The target is a DUF2285 domain-containing protein from Sandaracinobacter neustonicus.

Target sequence: MVESSPVTLDEPPAAEAITAYDHAHLTLYLQLLDFAQCGGDWQQGVREIFEADPTIDPERSRHVYEAHLARARWISEKGYRGLVSGS

Starting nanobody, numbered sequentially along the chain: EVQLVESGGGLVQPGGSLRLSCAASDYTISGNPMGWYRQAPGKGREFVAAISYSGNTIYADSVKGRFTISRDNSKNTVYLQMNSLRAEDTAVYYCAAGRYGRRLTYYWGQGTQVTVSS

In silico complex, binder last:
Amino acid sequence: MVESSPVTLDEPPAAEAITAYDHAHLTLYLQLLDFAQCGGDWQQGVREIFEADPTIDPERSRHVYEAHLARARWISEKGYRGLVSGS
Amino acid sequence: EVQLVESGGGLVQPGGSLRLSCAASDYTISGNPMGWYRQAPGKGREFVAAISYSGNTIYADSVKGRFTISRDNSKNTVYLQMNSLRAEDTAVYYCAAGRYGRRLTYYWGQGTQVTVSS
């Protein structure tokens, strides 16, 4: 329940299309893509992007980070195939 | 107050192209994600494309390979190049401005009509 951000699950729902969850988390996905592109570390990503302490439950925190990054990449790569300047 | 102003809509034949622009005022697009949504008559708003501040993009499946979102931070403007237009692309197209930590649809423009018809 969120006045400032949507509810975040441990894993985005797995689907072949953009889901309602994905739609609510597009800014998160875009932020993760930029962060990973710059070589960001998962612990720093949990801290800065998910605003959580990665030392409290590191296995879960890492999973959350990696699952959302993987979903963001999958969604982005689907668009990326449609490359560029009209094809 | 924040304003997003879309332009570039119009009537075009199937297979044609249009380029939409969205100029922002009182909102700096550099450092923020931007997106395009559309709404056909009798339907809800549907996601079209989004772009991160670094240029990473996400597209709806229905427009992949045909539409390209881009940004020019120096002009505080985001674009949507639409190629190979189909009748199904007919809709009002809305620019959306996001904030990280919030939804991509934090601010909306007024919309520009795109009509694809033979």

All structures and shifts in binding here come from computation, not experiment.

Would Tyr59→Phe + Gly101→Tyr tighten or loosen the nanobody's predicted grip on the target? Neither, likely. In CDR2, Phe59 trades a faint touch on the target's Ile18 for packing against Tyr80. In CDR3, where glycine only grazed the target's Thr27, Tyr101 reaches Glu48, Ile49 and Glu51. Losses elsewhere, including Tyr100's contact with the target's Leu30, may offset these gains. The starting design remains the parent.

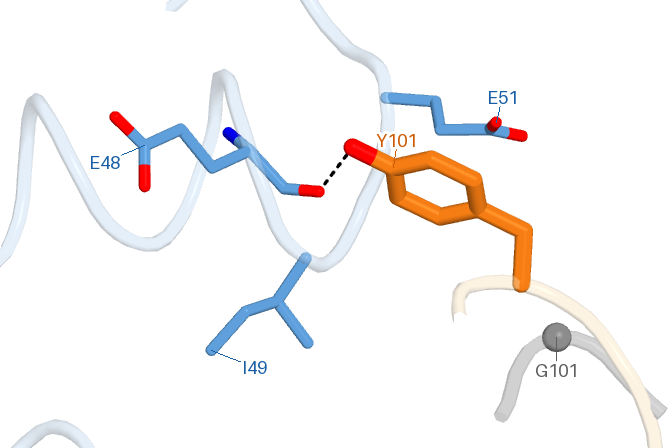
Gly101→Tyr beside the target's Glu48, Ile49 and Glu51, with the old side chain gray, the new one orange and target residues blue. These views use one predicted model apiece and draw its polar contacts as dashes; the text counts only contacts that most of the models share.

If Tyr53→Pro + Thr57→Trp were adopted in CDR2, would the pair be worth keeping? Yes, predicted binding improves. Pro53 makes less contact with the target's Asp34 than tyrosine did, but neighboring Ser54 gains a backbone hydrogen bond to it. Trp57 retains threonine's backbone bond to the target's Ser76. Proline may steady the loop, though neither change can be credited alone. This mutant becomes the parent.

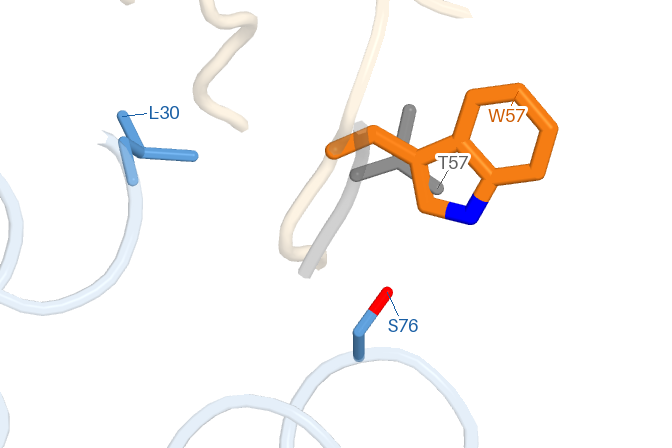
Thr57→Trp with the target's Leu30 and Ser76.

Is the Pro33→Leu + Asn56→Ser + Gly101→Glu mutant predicted to bind more strongly or more weakly than the parent? Far more weakly. Leu33 in CDR1 sits closer to the target's Thr27 and Leu30, and Glu101 gains a backbone bond to its Gln31. However, asparagine at 56 hydrogen-bonded to both Asp34 and Gln37 on the target, while the shorter serine holds only Gln37, and the pose shifts. Weakening this polar anchor may contribute. The parent stays.

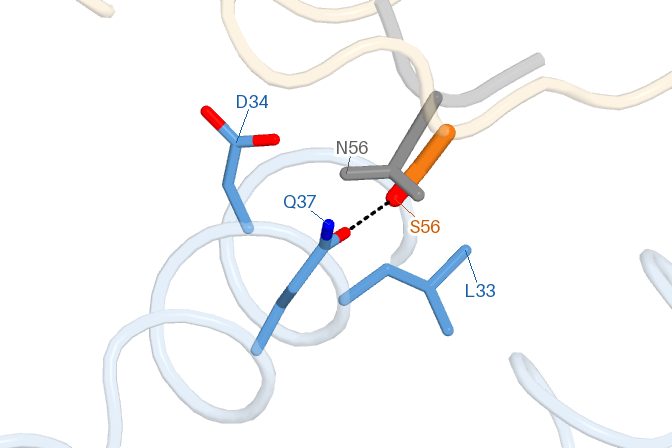
Asn56→Ser with the target's Leu33, Asp34 and Gln37.

Would Ser54→Leu tighten or loosen the modelled grip? Tighten it. The binder gives up serine's side-chain hydrogen bond to the target's Asp34, but keeps the backbone bond, and leucine lies against both Asp34 and Gln37. Even polar residues have carbon stems, and covering these apparently repays the lost bond. Leu54 is carried forward.

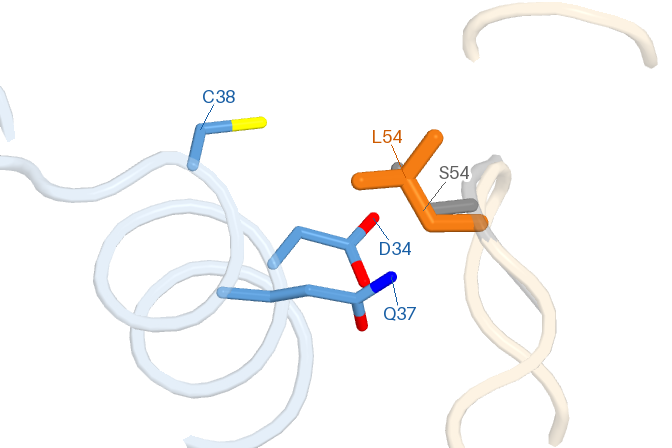
Ser54→Leu with the target's Asp34, Gln37 and Cys38.

Would Pro53→Ile + Asn56→Ser + Arg102→His be worth keeping? No, computed binding declines. Ile53 gains a backbone bond to the target's Asp34, but Ser56 again manages only part of asparagine's job, this time losing the target's Gln37. Leu54 loses that contact too, and His102 lacks arginine's salt bridge to the target's Glu3. Suspicion falls on Ser56 without proof, and the parent is unchanged.

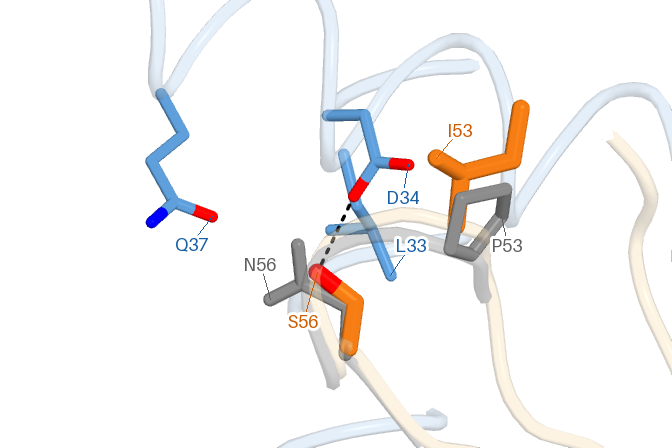
Asn56→Ser + Pro53→Ile with the target's Leu33, Asp34 and Gln37.

Is the Ile58→Pro + Arg103→Tyr mutant a stronger or weaker binder in the model? Much weaker, with no reliable placement on the target. The parent's Arg103 only brushes the target's Thr27, whereas Ile58 nestles among its Leu26, Tyr29, Leu30 and Ile75. Proline is the likelier cause, since it would fill this hydrophobic patch poorly and could distort the binder's strand. Both changes are dropped.

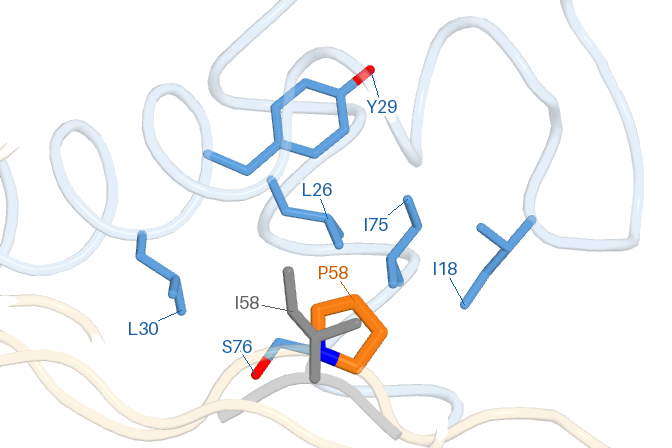
Ile58→Pro, laid onto the parent's pose, with the target's Ile18, Leu26, Tyr29, Leu30, Ile75 and Ser76.

Would Pro33→Tyr + Ile58→Val + Arg103→His tighten or loosen the predicted hold? Loosen it. Tyr33 settles against the target's Leu30 and Gln31, but the binder's Tyr100 loses those same contacts, suggesting competition for space. His103 meets the target's Glu3. Val58, a carbon shorter than isoleucine, no longer reaches the target's Tyr29, so poorer filling may also matter. The parent stands.

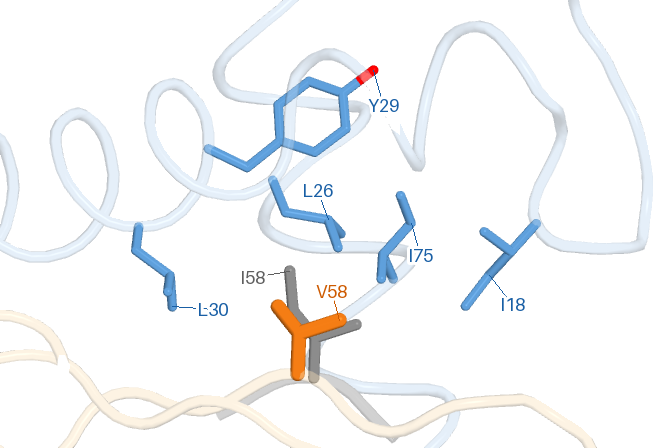
Ile58→Val with the target's Ile18, Leu26, Tyr29, Leu30 and Ile75.

If Trp57→Leu + Ile58→Pro + Tyr59→Thr were adopted, would they earn their place? No, predicted binding falls steeply, and no dependable pose emerges. In the parent, Trp57 bonds to the target's Ser76 through its backbone and Tyr59 merely skims its Ile18. Losing Ile58's hydrophobic packing seems the larger injury, especially as both Pro58 mutants fare alike. Nothing is kept.

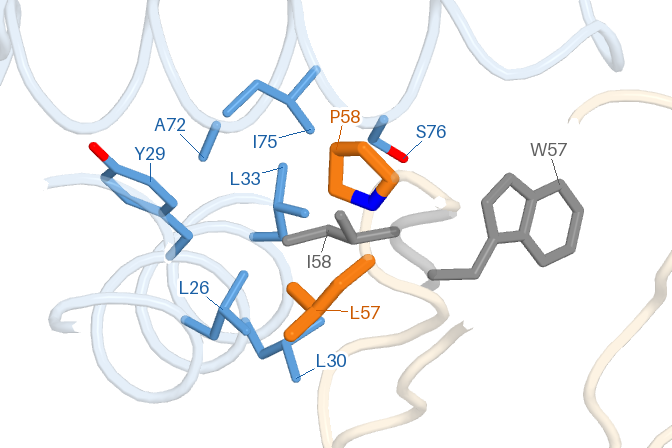
Trp57→Leu + Ile58→Pro, laid onto the parent's pose, with the target's Leu26, Tyr29, Leu30, Leu33, Ala72, Ile75 and Ser76.

Is the Ser52→Asn mutant expected to be stronger or weaker than the parent? Far weaker. The binder's small serine rests against the target's Leu30 while hydrogen-bonding to Asp34. Asparagine can also donate hydrogen bonds, yet the model finds no convincing way to seat this mutant, suggesting there is too little room. Ser52 stays.

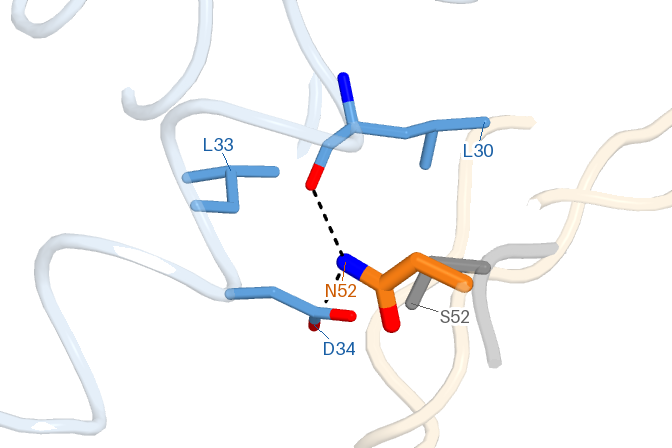
Ser52→Asn with the target's Leu30, Leu33 and Asp34.

Would Leu54→Tyr + Tyr106→Arg tighten or loosen the computed grip? Probably neither. Tyr54 still lies against the target's Asp34 and reaches Cys38, but loses leucine's backbone bond and its contact with Gln37. Binder position 106 has no lasting contact either way. With gains and losses elsewhere too, the exchange looks even, and the parent is retained.

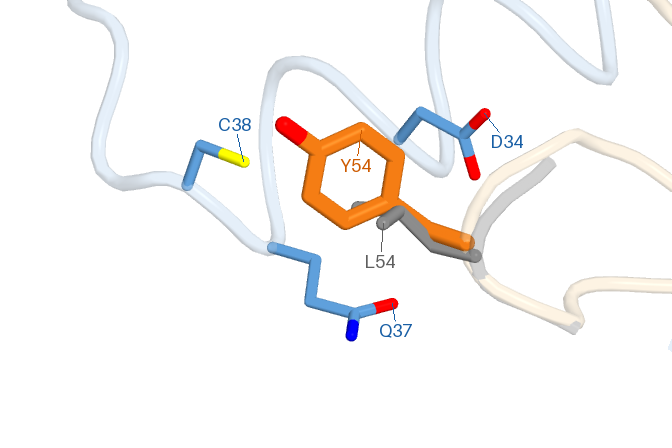
Leu54→Tyr with the target's Asp34, Gln37 and Cys38.

Would Ile51→Leu + Leu54→Lys + Arg102→Glu be worth adopting? Not especially; predicted binding barely changes. Binder position 51 only grazes the target's Leu30 in either form. Lys54 preserves the backbone bond to the target's Asp34 and swaps Gln37 for Cys38, its long stem perhaps standing in for leucine. Glu102 forfeits the salt bridge to the target's Glu3 but keeps the backbone bond to Thr27, hinting that the bridge is dispensable. The parent carries on.

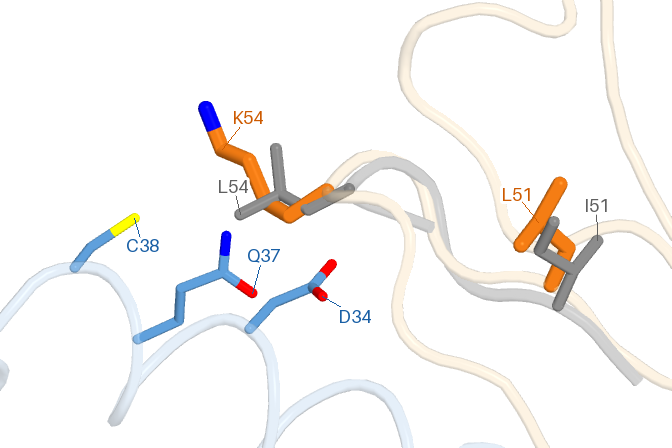
Leu54→Lys + Ile51→Leu with the target's Asp34, Gln37 and Cys38.

Is the Ala50→Val + Trp57→Val + Gly101→Ser mutant a stronger or weaker binder, as modelled? Stronger. Val50 presses against the target's Leu30, which alanine scarcely reached. Val57 keeps the backbone bond to the target's Ser76, so that bond needs no large ring. Ser101 makes little contact, while the binder's Leu104 gains a backbone bond to the target's Thr27. Better packing on Leu30 is a plausible cause, though Tyr100 loses its own contact there and no change is isolated. This is the new parent.

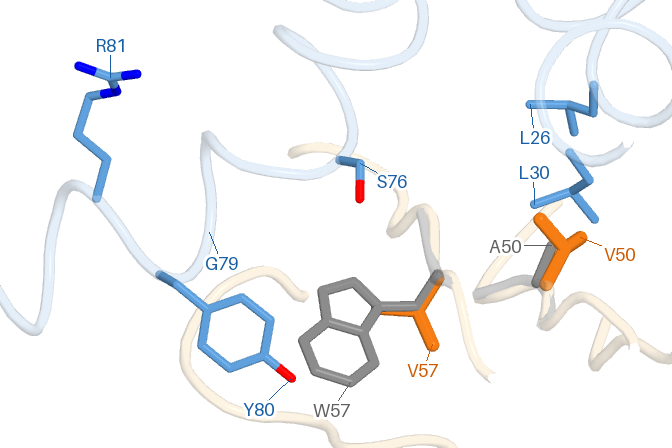
Trp57→Val + Ala50→Val with the target's Leu26, Leu30, Ser76, Gly79, Tyr80 and Arg81.

Would Ser52→Leu tighten or loosen the predicted grip? Loosen it greatly, leaving no trustworthy pose. Leucine might seem suited to the target's Leu30, but it is bulkier than serine and cannot replace its hydrogen bond to Asp34. Since polar asparagine fares as badly, size is probably the shared problem. The parent keeps Ser52.

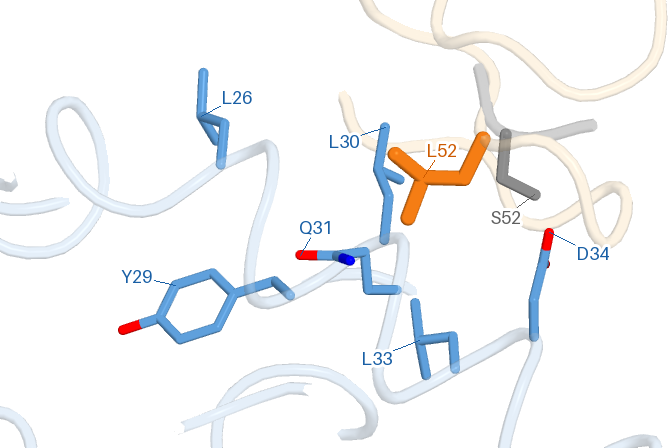
Ser52→Leu, laid onto the parent's pose, with the target's Leu26, Tyr29, Leu30, Gln31, Leu33 and Asp34.

If Pro53→Lys + Ile58→Gln were adopted, would binding benefit? No, it is predicted to decline sharply. Lys53, like proline, hardly meets the target's Asp34. Gln58 hydrogen-bonds to the backbone of the target's Ala72 and still touches Ile75, but abandons Leu26, Tyr29 and Leu30. The pose shifts, and framework Phe47 loses the target's Ile18. A polar amide seems a poor substitute in this greasy patch, so the parent remains.

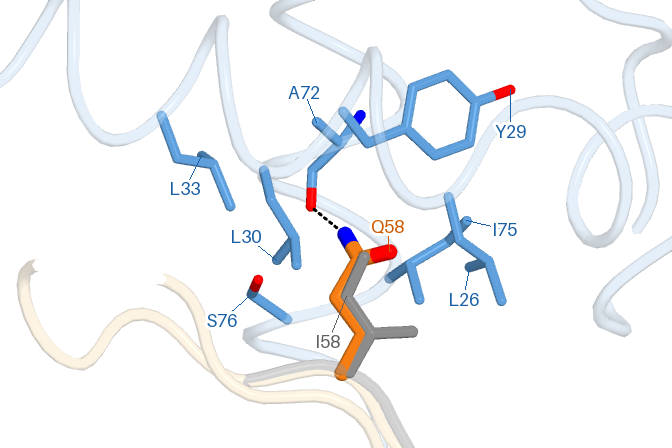
Ile58→Gln with the target's Leu26, Tyr29, Leu30, Leu33, Ala72, Ile75 and Ser76.

Is the Leu54→Phe mutant predicted to be stronger or weaker than the parent? Weaker. Phenylalanine keeps leucine's interactions with the target's Asp34 and Gln37 and adds Cys38. The contacts do not explain the decline, and the earlier Tyr54 mutant held level, so rings cannot simply be ruled out. Leu54 is retained.

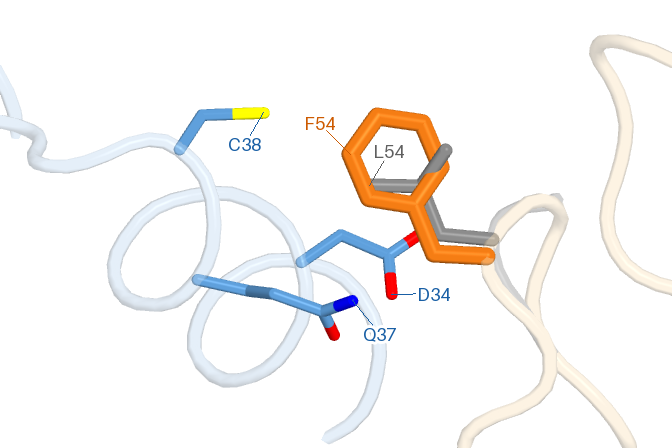
Leu54→Phe with the target's Asp34, Gln37 and Cys38.

Would Arg102→Trp tighten or loosen the modelled hold? Neither, most likely. In this parent, Arg102 forms a salt bridge with the target's Glu51, whereas tryptophan only brushes its Thr27. Bridges to exposed loops compete with water, which may explain why this one is so little missed. The parent is unchanged.

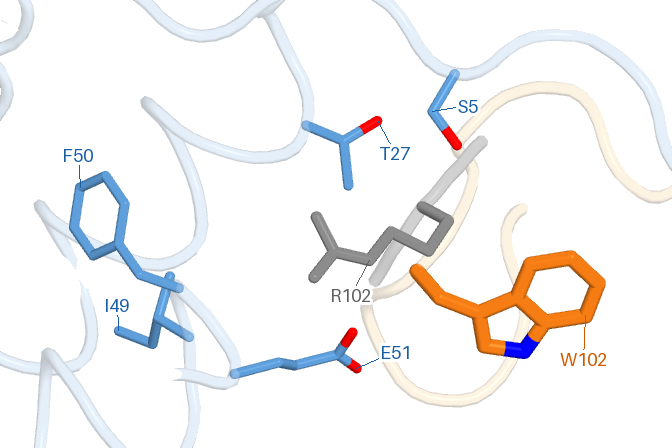
Arg102→Trp with the target's Ser5, Thr27, Ile49, Phe50 and Glu51.

The best design overall carries Ala50→Val + Tyr53→Pro + Ser54→Leu + Thr57→Val + Gly101→Ser. It is predicted to bind far better than the starting nanobody, with a confidently modelled interface.

Final sequence: EVQLVESGGGLVQPGGSLRLSCAASDYTISGNPMGWYRQAPGKGREFVAVISPLGNVIYADSVKGRFTISRDNSKNTVYLQMNSLRAEDTAVYYCAAGRYSRRLTYYWGQGTQVTVSS

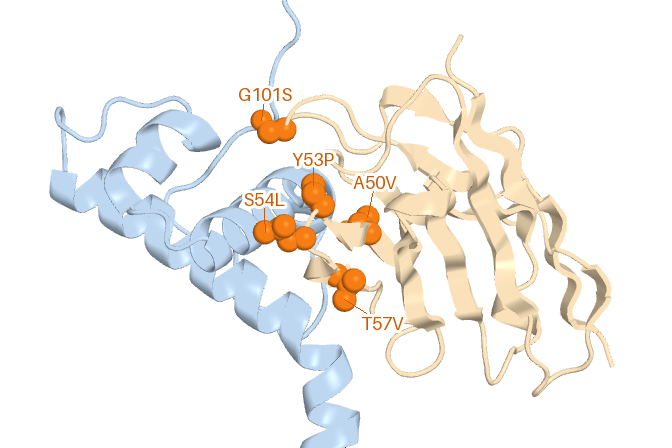
The final complex, with the target pale blue, the binder pale orange and side chains that differ from the start as orange spheres.

The predictions favor a binder that meets this target's helices mainly through CDR2. The target's hydrophobic Leu26, Tyr29, Leu30 and Ile75 suit isoleucine at binder position 58, supported by Val50 on Leu30 and framework Phe47 on Ile18, His23 and Leu26. The target's Asp34 and Gln37 suit well-fitted hydrogen-bond partners: a small serine at binder position 52 and asparagine at 56, with Leu54 adding packing and a backbone bond. Binder position 57 bonds to the target's Ser76 through its backbone and accepts varied side chains, while Arg102's salt bridge appears optional.

The predictions argue against enlarging the binder's Ser52 or placing phenylalanine at 54. Less directly, since those mutants carry other changes, they also discourage serine at 56 and proline, glutamine or valine at 58.